Student: The target is CdiI, an immunity protein from Burkholderia pseudomallei, and the site is a patch of strands, loops and helices bearing acidic and hydrophobic side chains. The binder is a nanobody.

Target: MNIDLQRRYDSSDDFFSLGGSVVMKLSADAAIAVCERAGQHGLVVARIEGGIWHFPGFEARLDCIWDGIDPPVDVGVAEQNNLAAAEFVRSESQEHDVFVVTAPEITGW

Starting nanobody: EVQLVESGGGLVQPGGSLTLSCAASGFAVSNYIMAWYRQAPGKKRELVAGIFKGDRTDYMDSVKGRFTISRDNAKNSVYLQMNSLRAEDTAVYYCAATPPPGSLKEESLQYWGQGTLVTVSS

Here is the predicted structure of the unmutated complex.
């Protein structure tokens, strides 16, 4: 298995190279970078789920869930959506330290 | 025009049950993030429950196991089933909604109903 389900990853590069959508647990900084770079990888952020990291898992929080626009979407809509996703993580990072990002292809699931 | 109209509030004894309804117009409830908030006298308005696309639901800890949020797309309505009511559940309950992208945070919810009063008293 390429993704360690008991690990919180600190790099957005790992998200893109390993296919982290839905499964990879990310630090706040990594999640922000994933959202900001998603468009370059042809992705749109459809959901963010965050919470409190408790190795080897995390406590999901109701106040740390964000829904984005579902594909298919055009590039401009995806860019605006993905910036809003990054802003959500940025604002939540003061209280929450783990995030899971769901990021399908802009063209569709 | 988007409208949210709550109903079903009233006076109920501790341990009782009540169902709140939120009738939506101007949008399809299946496409929106929907929430119930409540505000007790002298307190800040607080999130009670939310429902996202795909009918993923979440609840504040104090109501988990007692309250259930659901939606009926055919009636374009959202519901809050409240069981095992306690005095501290006394509040005005608000239905709120926003189109994606967004969250359940108060500042993210664009549309609000006028509220329905729930009183839990002996």
């Amino acid at each position: 298995m390429n993704i360690d389900l008991q690990r919180r990853y600190d790099s957005s590069d790992d998200f893109f190279s390993l296919g982290g959508s839905v499964v990879m647990k990310l630090s706040a900084d990594a999640a922000i970078a994933v959202c900001e770079r998603a468009g370059q990888h042809g992705l749109v952020v459809a959901r963010i789920e965050g919470g409190i990291w408790h190795f080897p898992g995390f406590e999901a929080r109701l106040d740390c869930i964000w829904d984005g626009i579902d594909p298919p979407v055009d590039v401009g809509v995806a860019e605006q959506n993905n910036l809003a996703a990054a802003e959500f993580v940025r604002s939540e990072s003061q209280e929450h330290d783990v995030f899971v990002v769901t990021a399908p292809e802009i063209t569709g699931w | 025009e988007v409208q949210l109209v709550e109903s079903g509030g009233g006076l109920v004894q501790p341990g009782g049950s009540l169902t709140l309804s939120c009738a939506a117009s101007g949008f399809a409830v299946s496409n929106y993030i929907m929430a119930w908030y409540r505000q007790a006298p002298g307190k800040k308005r607080e999130l009670v429950a939310g429902i996202f696309k795909g009918d993923r639901t979440d609840y504040m800890d104090s109501v988990k196991g007692r309250f259930t949020i659901s939606r009926d797309n055919a009636k374009n309505s959202v519901y809050l089933q409240m069981n095992s009511l306690r005095a501290e559940d006394t509040a005005v309950y608000y239905c709120a909604a926003t189109p994606p992208p967004g969250s359940l945070k108060e500042e993210s919810l664009q549309y609000w109903g006028q509220g329905t009063l729930v009183t839990v008293s002996s």

How should I read the results?

Tutor: Every structure and binding outcome here is a model's prediction, with no assay behind it. Residues are numbered sequentially along each chain, not by an antibody scheme. Each round is compared with the best design so far, called the reference.

Student: The first round is G102S, in CDR3. The glycine makes a backbone-to-backbone hydrogen bond with target D67. What does serine do?

Tutor: Predicted affinity rises, and this becomes the reference. S102 keeps that bond, while binder K105 gains a salt bridge to target D63 and binder L104 leaves target L62. Serine is less flexible than glycine, so it may steady the loop.

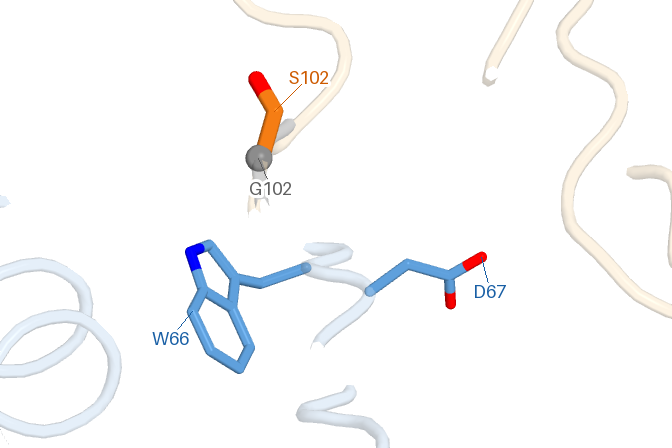
G102S beside target W66 and D67, with the old side chain gray, the new one orange and target residues blue. Only one of the repeated predictions is pictured each time, with dashes for its possible hydrogen bonds; some don't hold up in repeat predictions, and the text doesn't count them.

Student: Next is G54Y, in CDR2, where the glycine has no lasting contact with the target.

Tutor: The calculation favors it, so it is carried forward. Y54 hydrogen-bonds to target D70, and packing appears elsewhere, including binder F52 against target L62. A side chain here probably helps by reaching an acidic partner that glycine cannot.

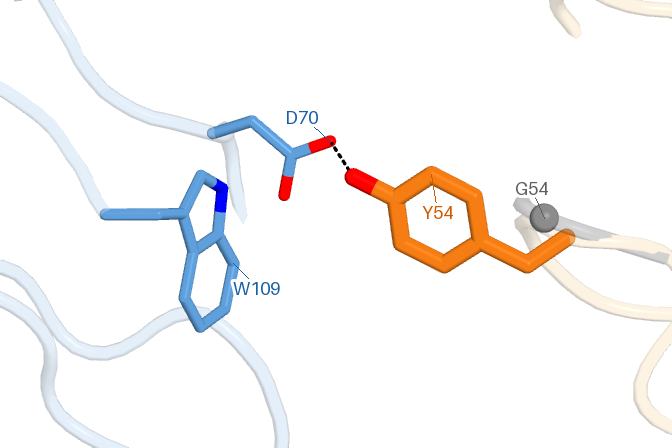
G54Y with target D70 and W109.

Student: What about F52K? That CDR2 ring rests against target L62, I65 and D67.

Tutor: Predicted affinity falls sharply. K52 forms a salt bridge with target D67 but sits near the like charge of target R47. The ring's packing is gone, and new salt bridges apparently cannot make up for it.

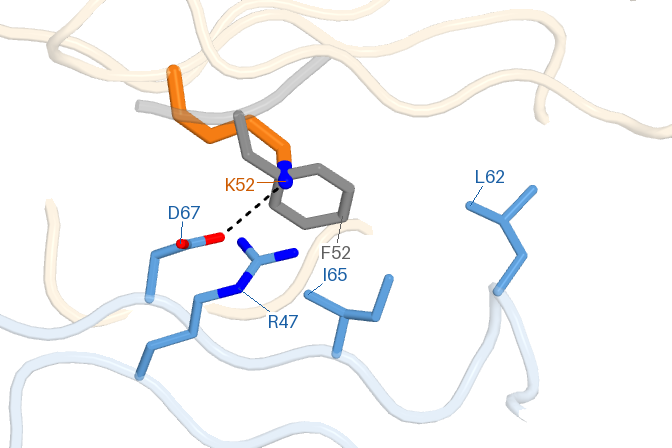
F52K with target R47, L62, I65 and D67.

Student: Now K53R/Y54R/R56S, all in CDR2. K53 hydrogen-bonds to the backbones of target A46 and G68, bonds through its own backbone to D67, and salt-bridges to D70. Y54 bonds to target D70, and R56 lies against target R47 despite their like charges.

Tutor: The set is disfavored by the calculation, and the reference stands. R53 keeps lysine's polar contacts and adds a salt bridge to target D67. R54 trades target D70 for packing against W109, and S56 hydrogen-bonds to target R47. Lost packing elsewhere, including binder F52 on target L62, may matter, but no single mutation can be blamed.

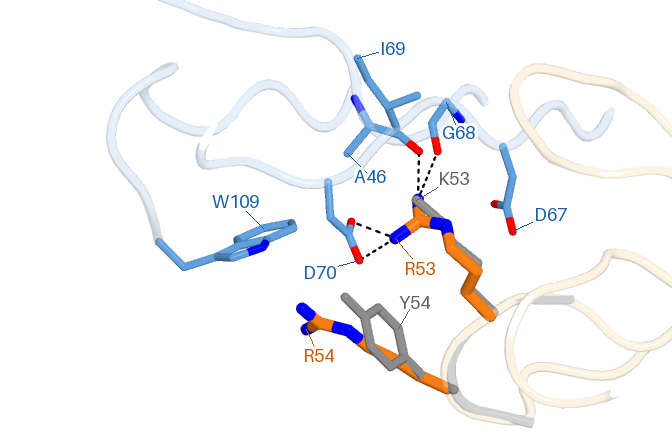
K53R and Y54R with target A46, D67, G68, D70 and W109.

Student: And S30R, in CDR1? The serine makes no stable contact with the target.

Tutor: Predicted affinity is essentially unchanged, so the reference keeps serine. Arginine finds no partner either, presumably because this position is too far from the site.

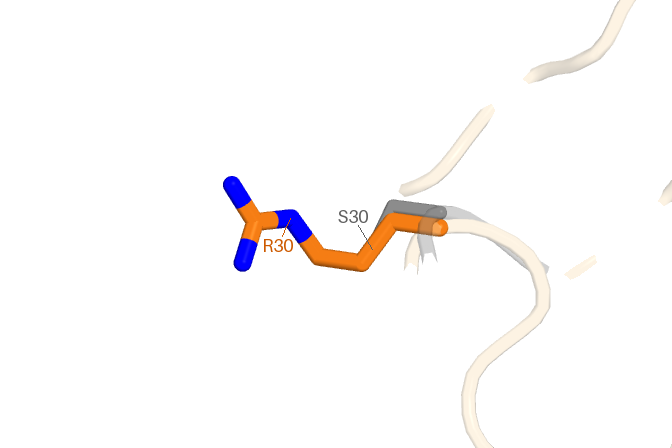
S30R, with no target residue near enough to draw.

Student: K53N comes alone, replacing the lysine that touches target A46, D67, G68 and D70. How does it fare?

Tutor: The calculation strongly disfavors it. N53 still bonds to target D67 and G68, but loses the A46 bond and the D70 salt bridge. Asparagine likely lacks the reach and charge to tie those points together.

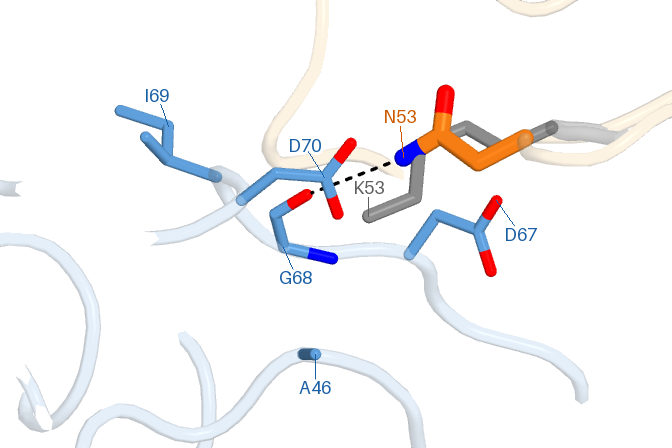
K53N with target A46, D67, G68 and D70.

Student: What happens with F52S, at the ring lying on target L62, I65 and D67?

Tutor: There is a large fall in predicted affinity. Serine only grazes target R47 and D67, and the neighboring binder K53 loses its hold on D67. Together with F52K, this suggests that the position needs hydrophobic bulk.

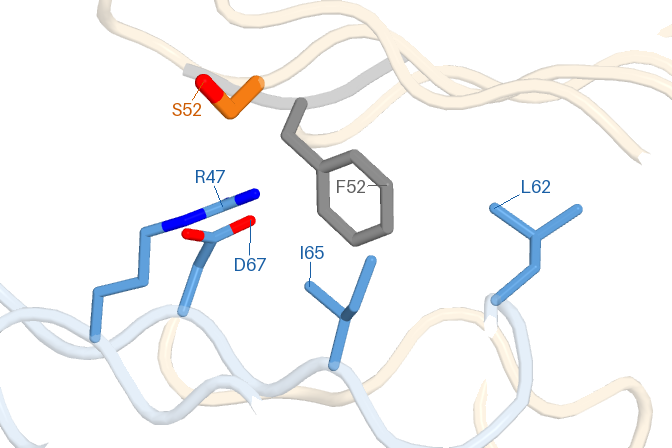
F52S with target R47, L62, I65 and D67.

Student: Then K53S/Y54R/T98V. K53 engages target A46, D67, G68 and D70, Y54 bonds to target D70, and T98, in CDR3, has no persistent target contact.

Tutor: Predicted affinity rises slightly, and all three mutations enter the reference. S53 contacts only target D67, bonding through both backbone and side chain. R54 salt-bridges to target D70 and leans on W109, while V98 stays off the target. Arginine may compensate by taking over lysine's charge pairing, though this round cannot separate the contributions.

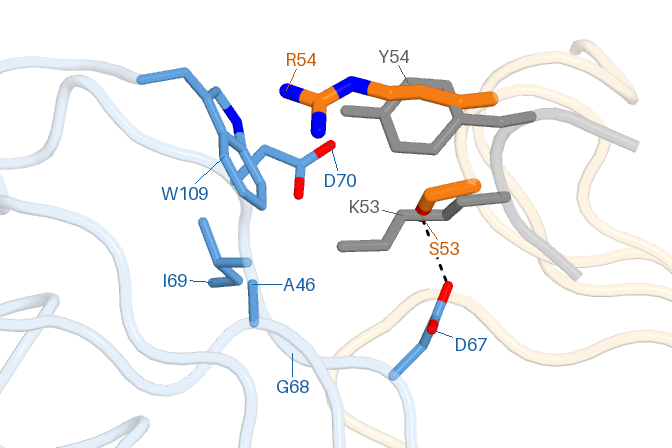
K53S and Y54R with target A46, D67, G68, D70 and W109.

Student: How about P101H? This CDR3 proline sits against target W66 and I69.

Tutor: It is heavily disfavored by the calculation. H101 hydrogen-bonds to the target backbone at D67, G68 and I69, but no longer packs against W66. Proline's fit against that tryptophan, and its restraint of the loop, may be worth more than the added bonds.

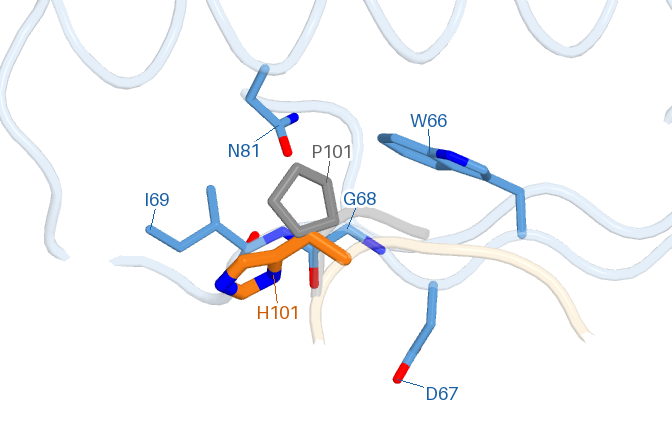
P101H with target W66, D67, G68 and I69.

Student: Next is I33L/R54Y/S103N. In CDR1, I33 touches target D67. R54 contacts target D70 and W109, and S103, in CDR3, lies against target W66 and F88.

Tutor: Predicted affinity stays about level, and the reference is retained. L33 and N103 keep their predecessors' partners, and Y54 holds target D70 by hydrogen bonding and packing. The replacements may be roughly equivalent, or their effects may cancel.

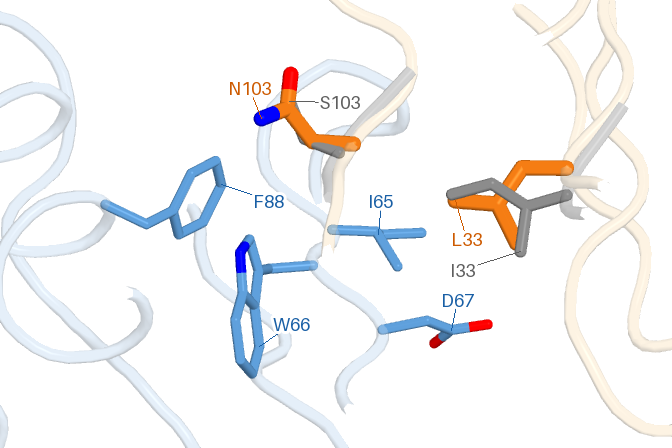
S103N and I33L with target I65, W66, D67 and F88.

Student: L109A changes a CDR3 leucine with no steady partner on the target. What follows?

Tutor: Predicted affinity falls steeply. Alanine has no partner either, so direct contacts do not explain it. Elsewhere, binder L47 and K105 lose contacts with target D63, and binder S53 loses its side-chain bond to target D67. Perhaps the leucine supports CDR3 from within the nanobody.

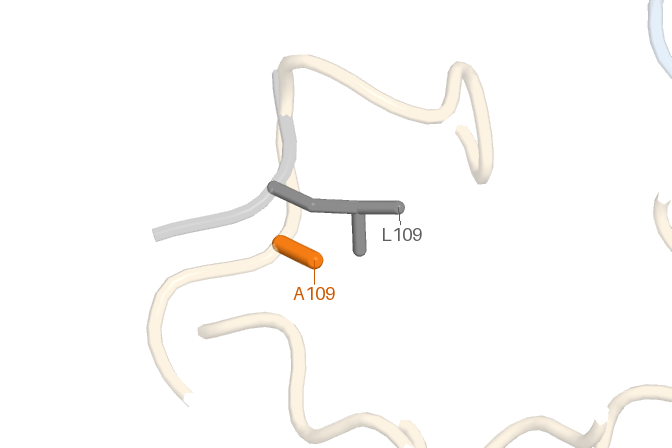
L109A, with no target residue near enough to draw.

Student: What of P101F, again replacing the proline on target W66 and I69?

Tutor: The calculation disfavors it by a wide margin. F101 bonds through its backbone to target W66 and D67 and packs against G68 and I69, but neither it nor binder S103 now packs against target W66. As with histidine, a larger ring seems to fit poorly.

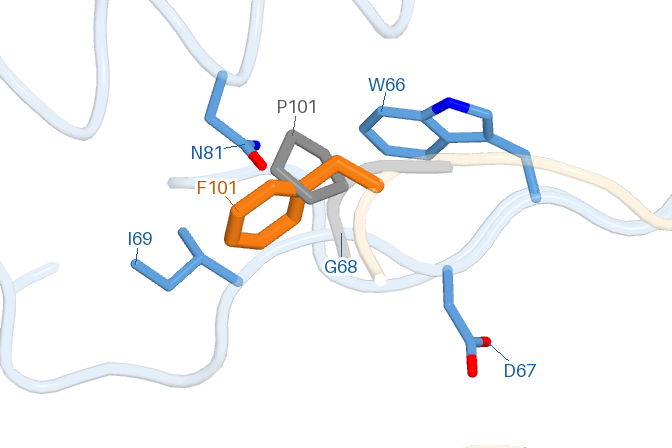
P101F with target W66, D67, G68 and I69.

Student: Now R54K/P101V/S103L. On the target, the arginine contacts D70 and W109, the proline W66 and I69, and the serine W66 and F88.

Tutor: Predicted affinity falls far below that of the reference. The model cannot place this nanobody reliably, so there are no new contacts to interpret. Losing proline could contribute, as earlier rounds suggest, but all three mutations are suspects.

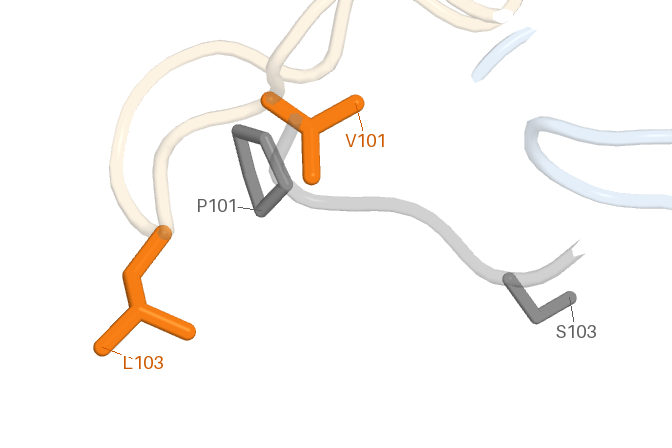
P101V and S103L, with the old binder laid onto the new pose and no target residue near enough to draw.

Student: And S53K? It puts lysine back where serine bonds to target D67, this time alongside binder R54 and V98.

Tutor: This is favored by the calculation and becomes the reference. K53 regains the bonds to the backbones of target A46 and G68 and the salt bridge to D70. Binder R54 leaves target W109 but keeps its own bridge to D70. Lysine's length and charge probably suit this spot better than serine does, even though serine arrived in a favored combination.

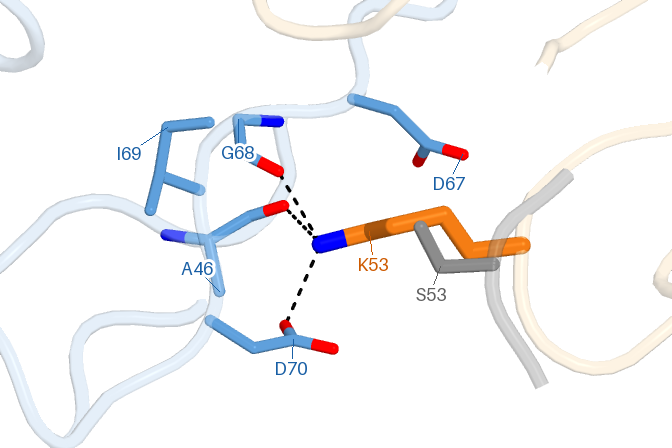
S53K with target A46, D67, G68 and D70.

Student: Which design is best overall?

Tutor: That one, which differs from the start by G54R/T98V/G102S. Its predicted affinity is far higher, and its interface is modelled with confidence.

Final nanobody: EVQLVESGGGLVQPGGSLTLSCAASGFAVSNYIMAWYRQAPGKKRELVAGIFKRDRTDYMDSVKGRFTISRDNAKNSVYLQMNSLRAEDTAVYYCAAVPPPSSLKEESLQYWGQGTLVTVSS

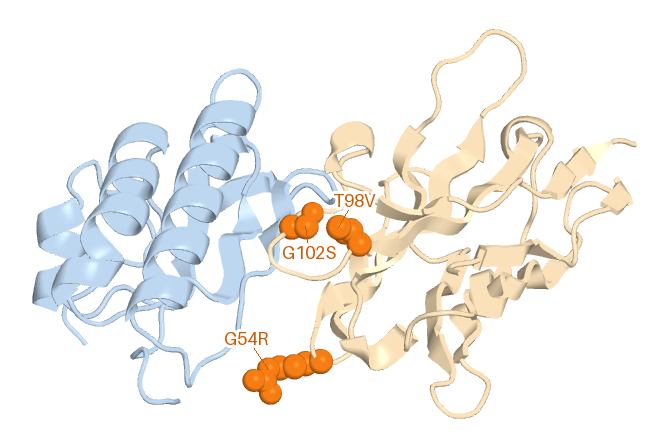
The whole final complex, with the target pale blue, the binder pale orange and side chains that differ from the start as orange spheres.

Student: So what does this target want from a binder?

Tutor: The predictions favor a hydrophobic ring at binder position 52, covering target L62, I65 and D67. Beside it they favor lysine at 53, reaching the target backbone and D70, and a side chain at 54 that also engages D70, such as arginine or tyrosine.

In CDR3, they favor proline at 101 against target W66 and I69, and serine over glycine at 102, whose backbone pairs with target D67. A small polar residue at binder 103 appears acceptable against target W66 and F88. The contribution of binder V98 is never isolated.

They argue against small or charged replacements for binder F52, short neutral ones for K53, bulky rings in place of P101, and trimming L109, even though that leucine has no steady contact with the target.